# Shaping a nanobody against the copper chaperone CopZ

The target is the copper chaperone CopZ from Dyadobacter, possibly a single domain of it, and the binder is a 120-residue nanobody. Every structure and outcome here is a computed prediction, and nothing has been measured.

Target sequence: MQTQFQENKHVLVFKTNLHHRDMKKIEPVLNAETKIIRWNVDLTDIDNVLRIESNVPHTDHVIQILNSEGFICEELID

Starting nanobody: QVQLQESGGGLVQAGGSLRLSCAASGSTSGINIMGWYRQAPGKEREFVAGINSGGGASYADSVKGRFTISRDNDTVYLQMNSLKPEDTAVYYCAAREYIGEGSGDPRIYWGQGTQVTVSS

Modelled complex:
Amino acid sequence: MQTQFQENKHVLVFKTNLHHRDMKKIEPVLNAETKIIRWNVDLTDIDNVLRIESNVPHTDHVIQILNSEGFICEELID
Amino acid sequence: QVQLQESGGGLVQAGGSLRLSCAASGSTSGINIMGWYRQAPGKEREFVAGINSGGGASYADSVKGRFTISRDNDTVYLQMNSLKPEDTAVYYCAAREYIGEGSGDPRIYWGQGTQVTVSS
């Protein structure tokens, strides 16, 4: 119905050590996270960049999620 | 394929409470997350609260400690306590459905909104 909302969303970007094989592991965890609207990973980037559109500006929960699954996750502030 | 019906809005004095409800109907088996957003006139829509199918909940900083989201099957509730004039907005229920394997890009369904007005 509504496509004309002005959305207050935050783009969060992280350097990770994710591989292609890890997508099946992180997908259910990220998709269950209520603060995350959508996400993608650019595995062609040397930093394996995780991009998150988030309902909130905080990065700690994303870092904790990836760390708990055994992955490095570091905020890219630029 | 999914319809969301909000109820429970209204006029309340500052310090008061309201409880919003949102019932989902239709093909609801793929819905993973339900939640509430709000939009005041001339402002961007903002996240209020969300809850996943396992009961994990999160809140915007501006409502933590005052609002509680809960879920009973396909109905989600927002208990709003200690209301302030700045909580005045149209409140929208939202549901997120992840379609297909490997998707981080959900389909999002929206309700029509329910007005909450908090007077001083």
């Amino acid at each position: 119905m509504q496509t004309q909302f002005q959305e207050n969303k935050h783009v969060l970007v992280f350097k990770t050590n994710l591989h292609h094989r890890d997508m099946k592991k992180i997908e259910p965890v990220l998709n269950a996270e209520t603060k995350i609207i959508r996400w993608n990973v650019d595995l062609t980037d040397i930093d394996n960049v995780l991009r998150i559109e988030s309902n909130v500006p905080h990065t700690d929960h994303v870092i904790q999620i990836l760390n708990s699954e055994g992955f490095i996750c570091e905020e890219l502030i630029d | 394929q999914v319809q969301l019906q909000e109820s429970g809005g209204g006029l309340v004095q500052a310090g008061g409470s309201l409880r919003l409800s949102c019932a989902a109907s239709g093909s609801t088996s793929g819905i993973n997350i339900m939640g509430w957003y709000r939009q005041a006139p001339g402002k961007e829509r903002e996240f209020v609260a969300g809850i996943n199918s396992g009961g994990g909940a999160s809140y915007a900083d501006s409502v933590k400690g005052r609002f509680t989201i809960s879920r009973d099957n396909d109905t989600v509730y927002l208990q709003m306590n200690s209301l302030k004039p700045e909580d005045t907005a149209v409140y929208y229920c939202a549901a997120r459905e992840y379609i297909g394997e490997g998707s981080g890009d959900p389909r999002i369904y929206w309700g029509q909104g329910t007005q909450v007005t908090v007077s001083s």

Numbering runs sequentially along each chain, without an antibody numbering scheme.

The starting nanobody's CDR3 loop lies against a target helix (Glu27, Asn31) and strand (Ile37 to Trp39). CDR1 meets the same helix, and both CDR1 and CDR2 reach the following loop at the target's Thr34. The framework also takes part: its Tyr37 and Phe47 rest on the target's Asn55, while Glu44, Arg45, Tyr92 and Trp110 gather around the target's N-terminal stretch, Phe5 to Asn8.

Each trial makes substitutions in the working design, the best nanobody so far, and is compared with it.

## 1. What happens with Gly102 to Ala and Asp105 to Glu?

Predicted binding is reduced, and the pair is dropped. In CDR3, Gly102 hydrogen-bonds through its backbone to the target's Glu27, and Asp105 forms a salt bridge with the target's Arg38. The variant cannot be placed reliably. An added methyl might restrict the loop, or a longer acid might fit poorly, but neither is tested alone.

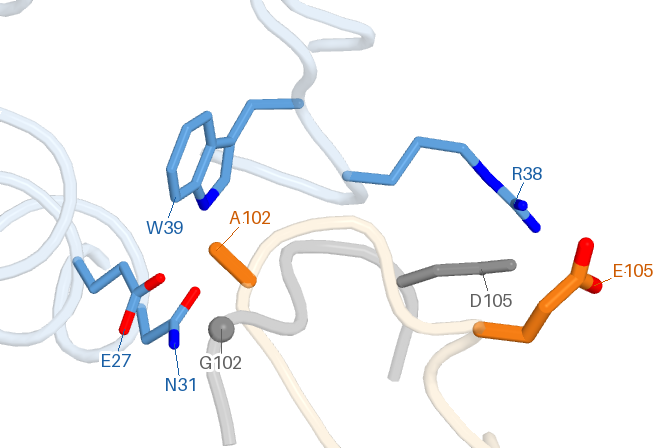
Gly102 to Ala and Asp105 to Glu near the target's Glu27 and Arg38, with old side chains gray, new ones orange and target residues blue. Dashes in these pictures mark polar contacts in a single prediction; the discussion ignores those that don't recur across predictions.

## 2. How do Asn32 to Tyr and Pro106 to Ile fare?

The variant ranks lower and is set aside. Asn32 in CDR1 hydrogen-bonds to the backbone of the target's Asn31, and Pro106 in CDR3 rests against the target's Ile37 and Arg38. With no dependable pose for the variant, the cause could be the loss of the small amide, the loss of proline's ring, or both.

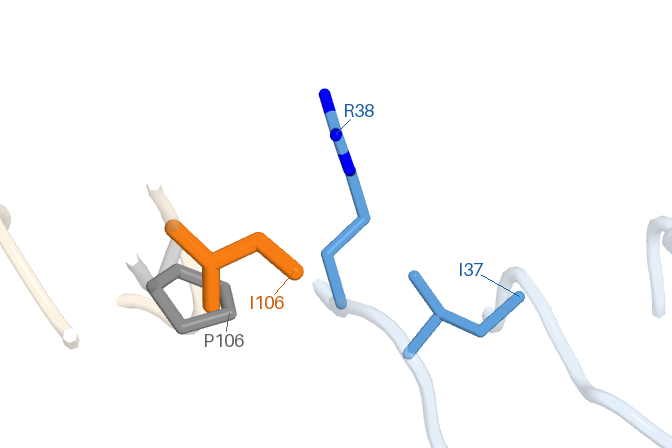
Pro106 to Ile beside the target's Ile37 and Arg38.

## 3. What about Arg96 to Lys with Pro106 to Val?

Predicted binding is improved, and both CDR3 substitutions enter the working design. Arg96 hydrogen-bonds to the target backbone at Thr34 and Ile36, whereas lysine reaches Ile36 and Ile37. Val106 keeps contact with the target's Arg38 and adds a backbone hydrogen bond to it, plausibly because valine has the backbone NH that proline lacks.

The gain belongs to the pair, and it comes despite losing the Asp105 salt bridge, Ser103's bond to the target's Asn31 and Ile33's contact with the target's Ala32.

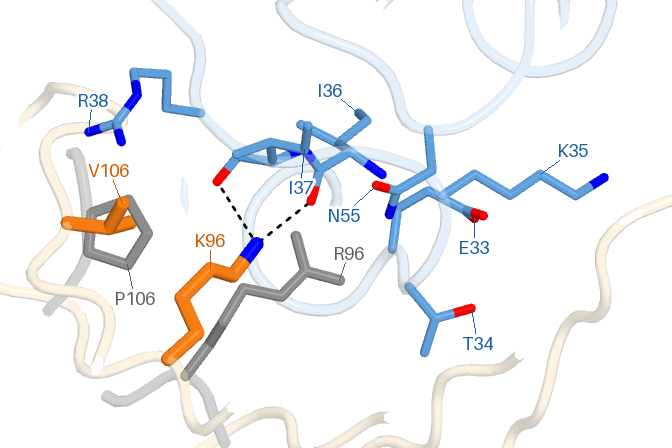
Arg96 to Lys and Pro106 to Val with the target's Glu33 to Arg38 and Asn55.

## 4. What follows from Lys96 to Ile and Gly104 to Ile?

A large predicted loss follows, so neither stays. Isoleucine cannot make Lys96's side-chain hydrogen bonds to the target backbone. Gly104 pairs backbone to backbone with the target's Trp39, a close approach that a branched side chain could obstruct. Both explanations are tentative, since the variant has no convincing pose.

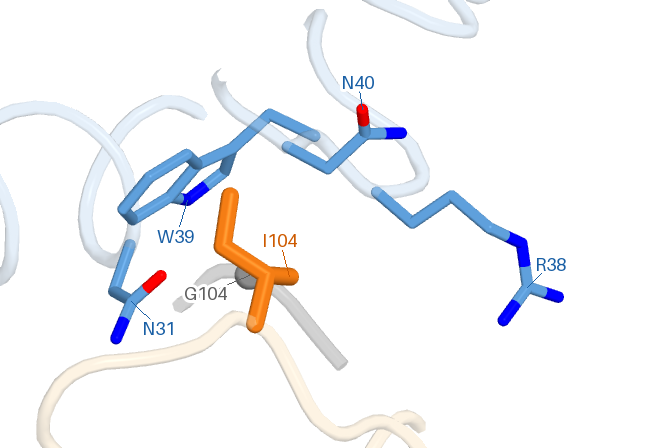
Gly104 to Ile, overlaid on the earlier design's pose, near the target's Asn31, Arg38 and Trp39.

## 5. Where do Ser58 to Tyr and Ile108 to Tyr lead?

This nanobody is expected to be a weaker binder and is not kept. In CDR2, Tyr58 lies against the target's Lys35 and Val56 but gives up serine's hydrogen bond to Thr34. In CDR3, Tyr108 settles on the target's Ile37, which isoleucine only grazes. Lys96 also loses its bond to that residue's backbone. The added packing apparently does not repay the lost hydrogen bonds.

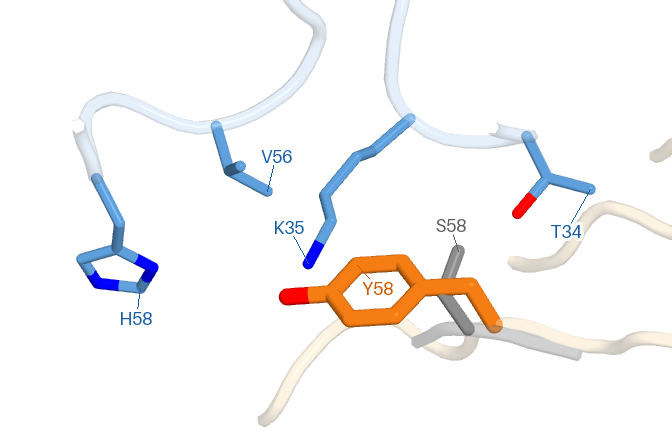
Ser58 to Tyr among the target's Thr34, Lys35, Val56 and His58.

## 6. What does Val106 to Glu do?

It sharply reduces predicted binding, so valine remains. An acid beside the target's Arg38 might seem attractive, yet the variant finds no reliable pose. Valine's contact with that arginine may depend on a compact, nonpolar shape, which a flexible, charged side chain would not supply.

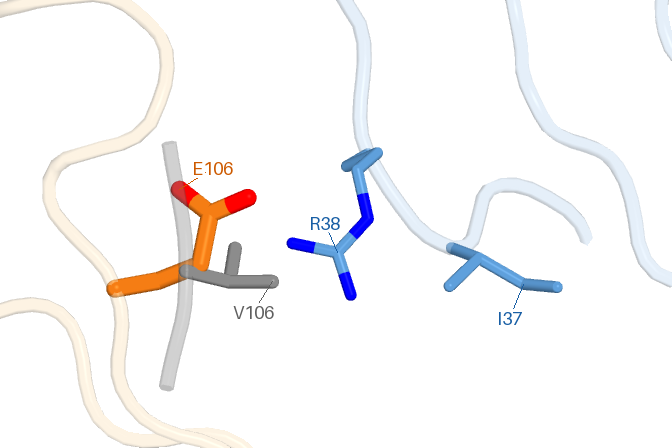
Val106 to Glu, overlaid on the earlier design's pose, beside the target's Ile37 and Arg38.

## 7. What does Ile108 to Arg do?

It brings a large predicted gain and joins the working design. Where isoleucine merely brushes the target's Ile37 and Arg38, arginine packs against Ile37 and forms a salt bridge with Glu7. Its length and charge probably let it link the target's strand and N-terminal stretch, outweighing any repulsion from nearby Arg38. Contacts also form between the binder's Tyr98 and the target's Trp39, and between the binder's Trp110 and the target's Phe5.

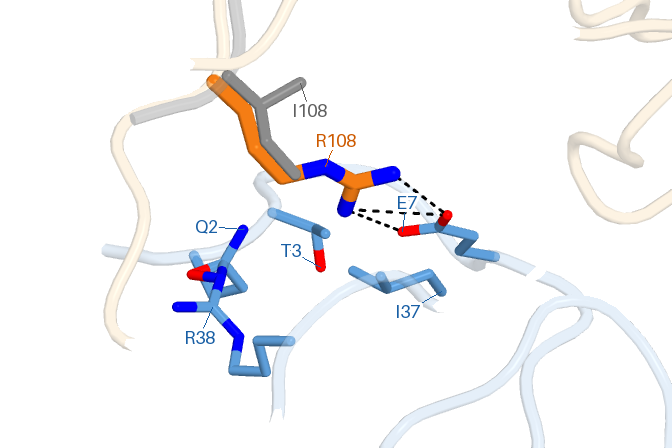
Ile108 to Arg with the target's Glu7, Ile37 and Arg38.

## 8. How does Glu101 to Ser with Arg108 to Ala compare?

It ranks much lower and is discarded. CDR3 position 101 hardly meets the target's Glu27 as either residue. Ala108 has no lasting contact, so the salt bridge and the packing on the target's Ile37 vanish, and Tyr98 leaves the target's Trp39. Removing arginine is the likelier cause.

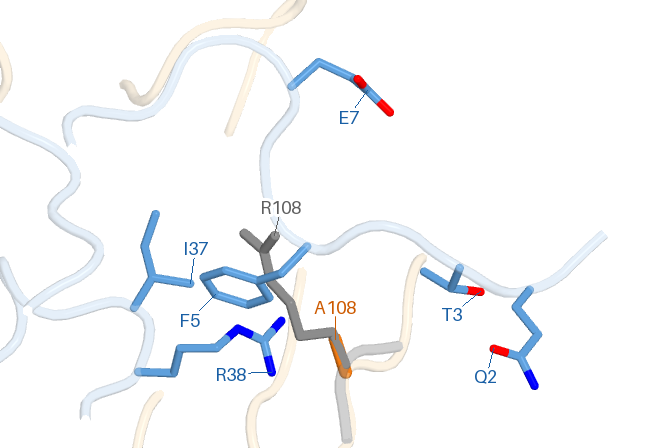
Arg108 to Ala with the target's Phe5, Glu7, Ile37 and Arg38.

## 9. What comes of Tyr98 to Trp and Gly100 to Leu?

The result is a predicted loss, and the working design stands. Trp98 retains tyrosine's contacts with the target's Asn31 and Trp39 and adds Arg38. Leu100, like glycine, only skims the target's Glu27. The contacts do not explain the loss, though extra bulk could strain CDR3.

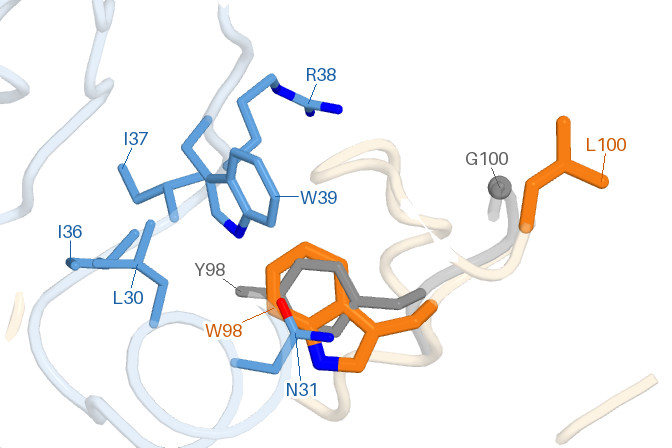
Tyr98 to Trp and Gly100 to Leu near the target's Asn31, Arg38 and Trp39.

## 10. And Ile51 to Lys with Val106 to Tyr?

Predicted binding is greatly reduced, and neither is retained. Ile51 in CDR2 has little contact with the target's Thr34, while Val106 sits against the target's Arg38. The variant's placement is uncertain. Lysine might disturb the nanobody's own packing, or tyrosine might be too large against the target strand.

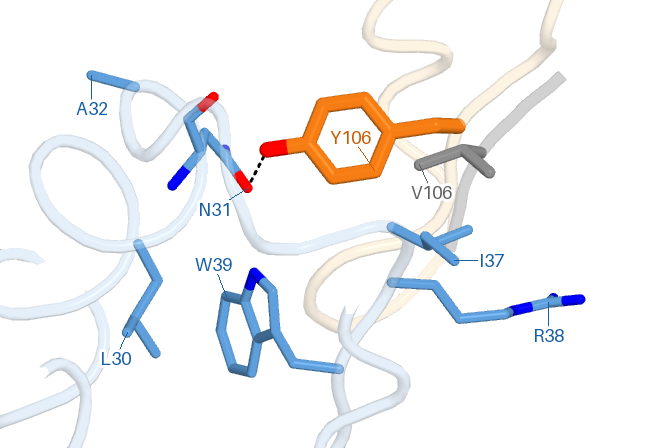
Val106 to Tyr near the target's Ile37, Arg38 and Trp39.

## 11. How do Tyr98 to Phe and Asp105 to Glu turn out?

Predicted binding is essentially unchanged, so the working design stays. Phe98 keeps contact with the target's Asn31 but not Trp39, and either acid at 105 only grazes Trp39. Tyrosine's hydroxyl therefore looks dispensable. Tolerance of Glu105 casts suspicion on Ala102 in trial 1, although Asp105 has a salt bridge to lose in that earlier design.

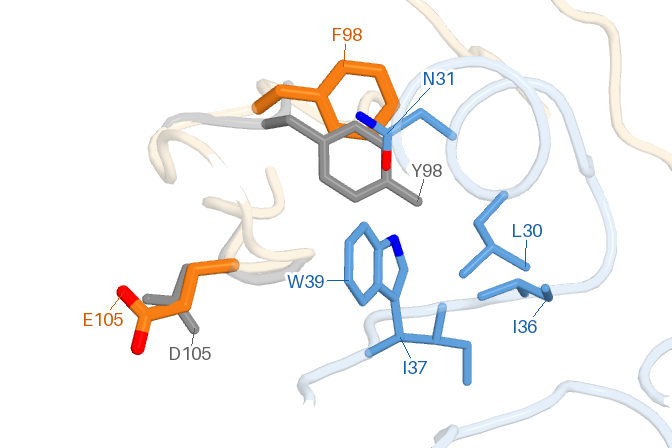
Tyr98 to Phe and Asp105 to Glu near the target's Asn31 and Trp39.

## 12. What is the effect of Gly100 to Asn and Arg108 to Met?

The variant is expected to be a much weaker binder and is dropped. Position 100 stays at the fringe of the target's Glu27. Methionine is long but uncharged, and it only brushes the target's Arg38, losing Glu7 and Ile37. The binder's Glu44 also parts from the target's Glu7 and Asn8, and Tyr98 from Trp39. Length alone seems insufficient at 108.

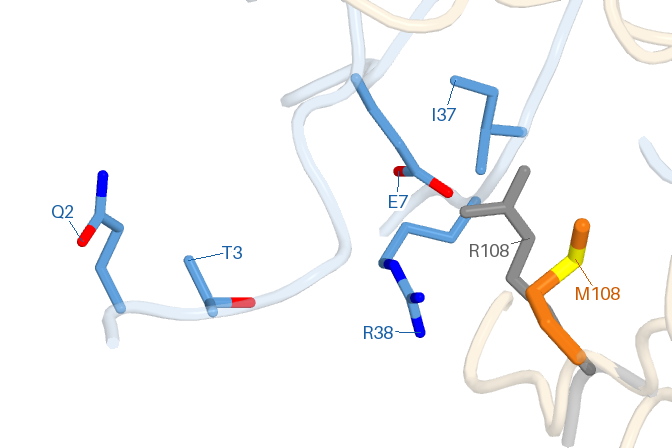
Arg108 to Met with the target's Glu7, Ile37 and Arg38.

## 13. What about Glu101 to Leu and Arg108 to Ile?

The pair ranks far lower and goes no further. Leu101 is as marginal to the target's Glu27 as glutamate is. Restoring isoleucine at 108 removes the salt bridge and leaves faint contact with the target's Ile37 and Arg38. This mirrors trial 7, so position 108 probably accounts for the loss.

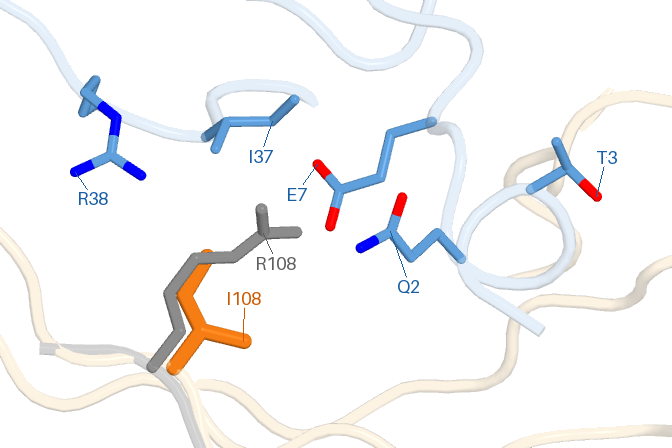
Arg108 to Ile with the target's Glu7, Ile37 and Arg38.

## 14. What happens with Tyr98 to Asn and Val106 to Asp?

There is a large predicted loss, and the pair is rejected. Asn98 gives up the target's Trp39 but keeps contact with Asn31 and adds a hydrogen bond to it. Asp106 lies against the target's Arg38, as valine does, without forming a salt bridge. The contacts explain little, but trial 6 makes the acid at 106 the main suspect.

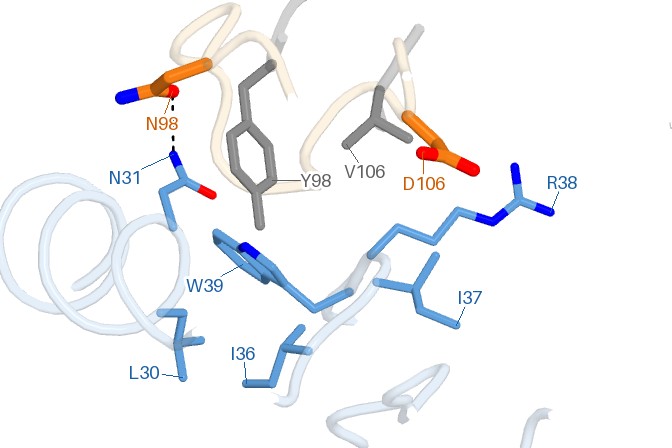
Tyr98 to Asn and Val106 to Asp near the target's Asn31, Arg38 and Trp39.

## 15. How does Arg108 to Gly fare?

Predicted binding is much reduced, so arginine stays. Glycine makes no stable contact, leaving neither the salt bridge to the target's Glu7 nor the packing on Ile37. The binder's Glu44 loses Glu7 too. With no accompanying substitution, this loss can be assigned to position 108.

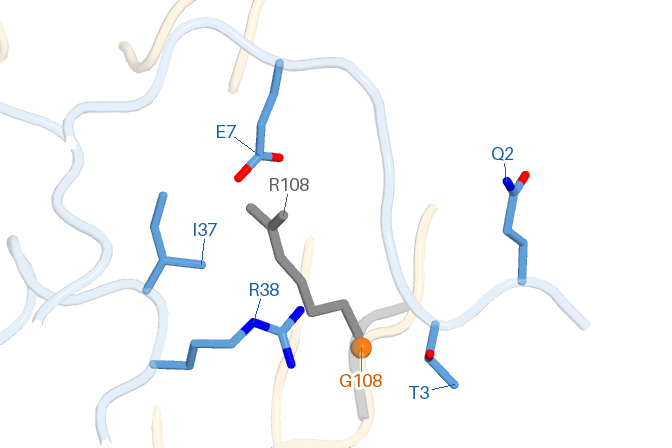
Arg108 to Gly with the target's Glu7, Ile37 and Arg38.

## 16. What do Ser58 to Leu and Tyr59 to Phe do?

Together they rank much lower, and both CDR2 substitutions are dropped. Leu58 rests on the target's Thr34 and Lys35 but cannot form serine's hydrogen bond to Thr34. Phe59 loses tyrosine's faint contact with Lys35. A new backbone bond from the binder's Gly56 to Thr34 does not appear to compensate. With trial 5, this suggests that 58 suits a small hydrogen-bonding residue.

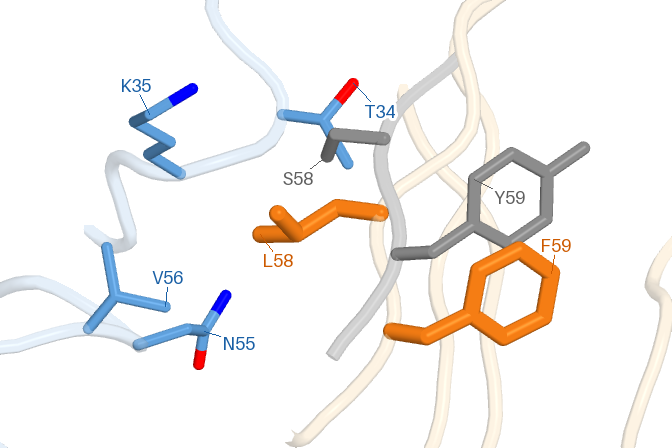
Ser58 to Leu and Tyr59 to Phe near the target's Thr34, Lys35 and Val56.

## 17. What do Gly50 to Thr and Tyr98 to Asn do?

This variant is expected to be a stronger binder and becomes the working design. In CDR2, Gly50 scarcely reaches the target's Thr34, whereas threonine hydrogen-bonds to its backbone. Asn98 keeps the target's Asn31 and releases Trp39. The binder's Phe47 gains contact with the target's Val56, Lys96 packs against Ile37, and Ser58 shifts its packing from Lys35 to Thr34.

The new hydrogen bond plausibly drives the gain, though neither substitution is tested alone. Asn98 is tolerated here, which points again to Asp106 in trial 14.

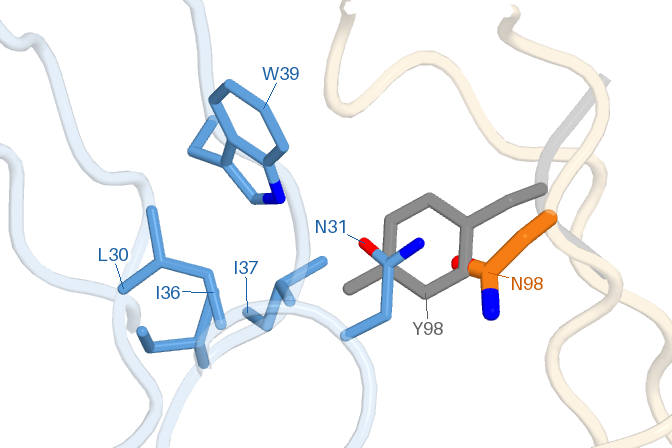
Tyr98 to Asn near the target's Asn31, Ile37 and Trp39.

## 18. What does Gly56 to Ser do?

It leaves predicted binding about the same and is not adopted. Both residues make only glancing contact with the target's Thr34, so the added hydroxyl seems to find no partner at this edge of CDR2.

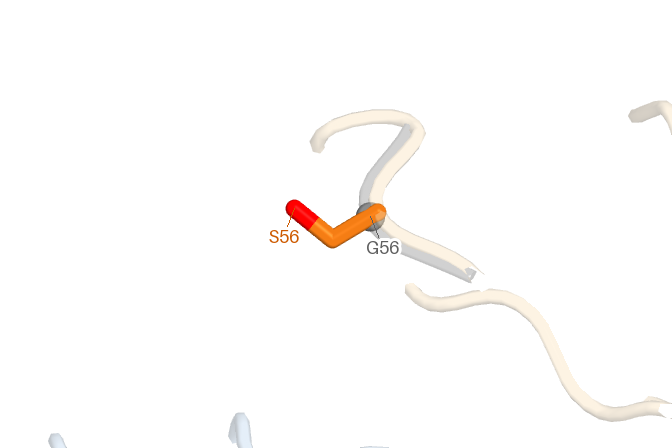
Gly56 to Ser, with no target residue close enough to be drawn.

## Which design ranks highest overall?

The nanobody from trial 17 ranks highest, far above the start, and its interface is predicted with confidence. It carries Gly50 to Thr, Arg96 to Lys, Tyr98 to Asn, Pro106 to Val and Ile108 to Arg.

Final nanobody: QVQLQESGGGLVQAGGSLRLSCAASGSTSGINIMGWYRQAPGKEREFVATINSGGGASYADSVKGRFTISRDNDTVYLQMNSLKPEDTAVYYCAAKENIGEGSGDVRRYWGQGTQVTVSS

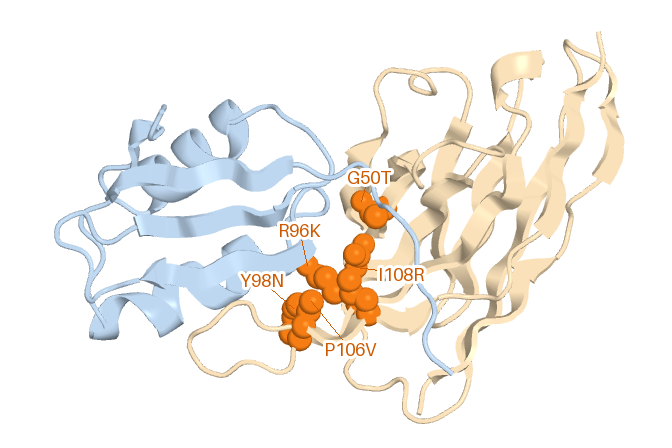
The whole final complex, with the target pale blue, the binder pale orange and side chains that differ from the start as orange spheres.

## What does this target want from a binder?

Most clearly, the predictions favor arginine at binder position 108, bridging to the target's Glu7 while lying against Ile37. Every uncharged alternative tried does worse.

They also favor hydrogen bonds along the target's Thr34 to Ile37, supplied by small hydroxyl side chains at 50 and 58 and lysine at 96, although this evidence comes from paired substitutions. Compact, nonpolar valine suits 106, against the target's Arg38. Position 98, beside the target's Asn31, need not be aromatic.

Gly102 and Gly104 make backbone bonds to the target's Glu27 and Trp39 and seem best left alone, as does Asn32. The framework's Tyr37, Glu44, Arg45, Phe47 and Trp110 complete the interface but are untested.

The predictions argue against acids at 106, even beside a target arginine, and more tentatively against bulk at 58, 104 and 106. Substitutions at the peripheral positions 56, 100, 101 and 105 show no predicted benefit.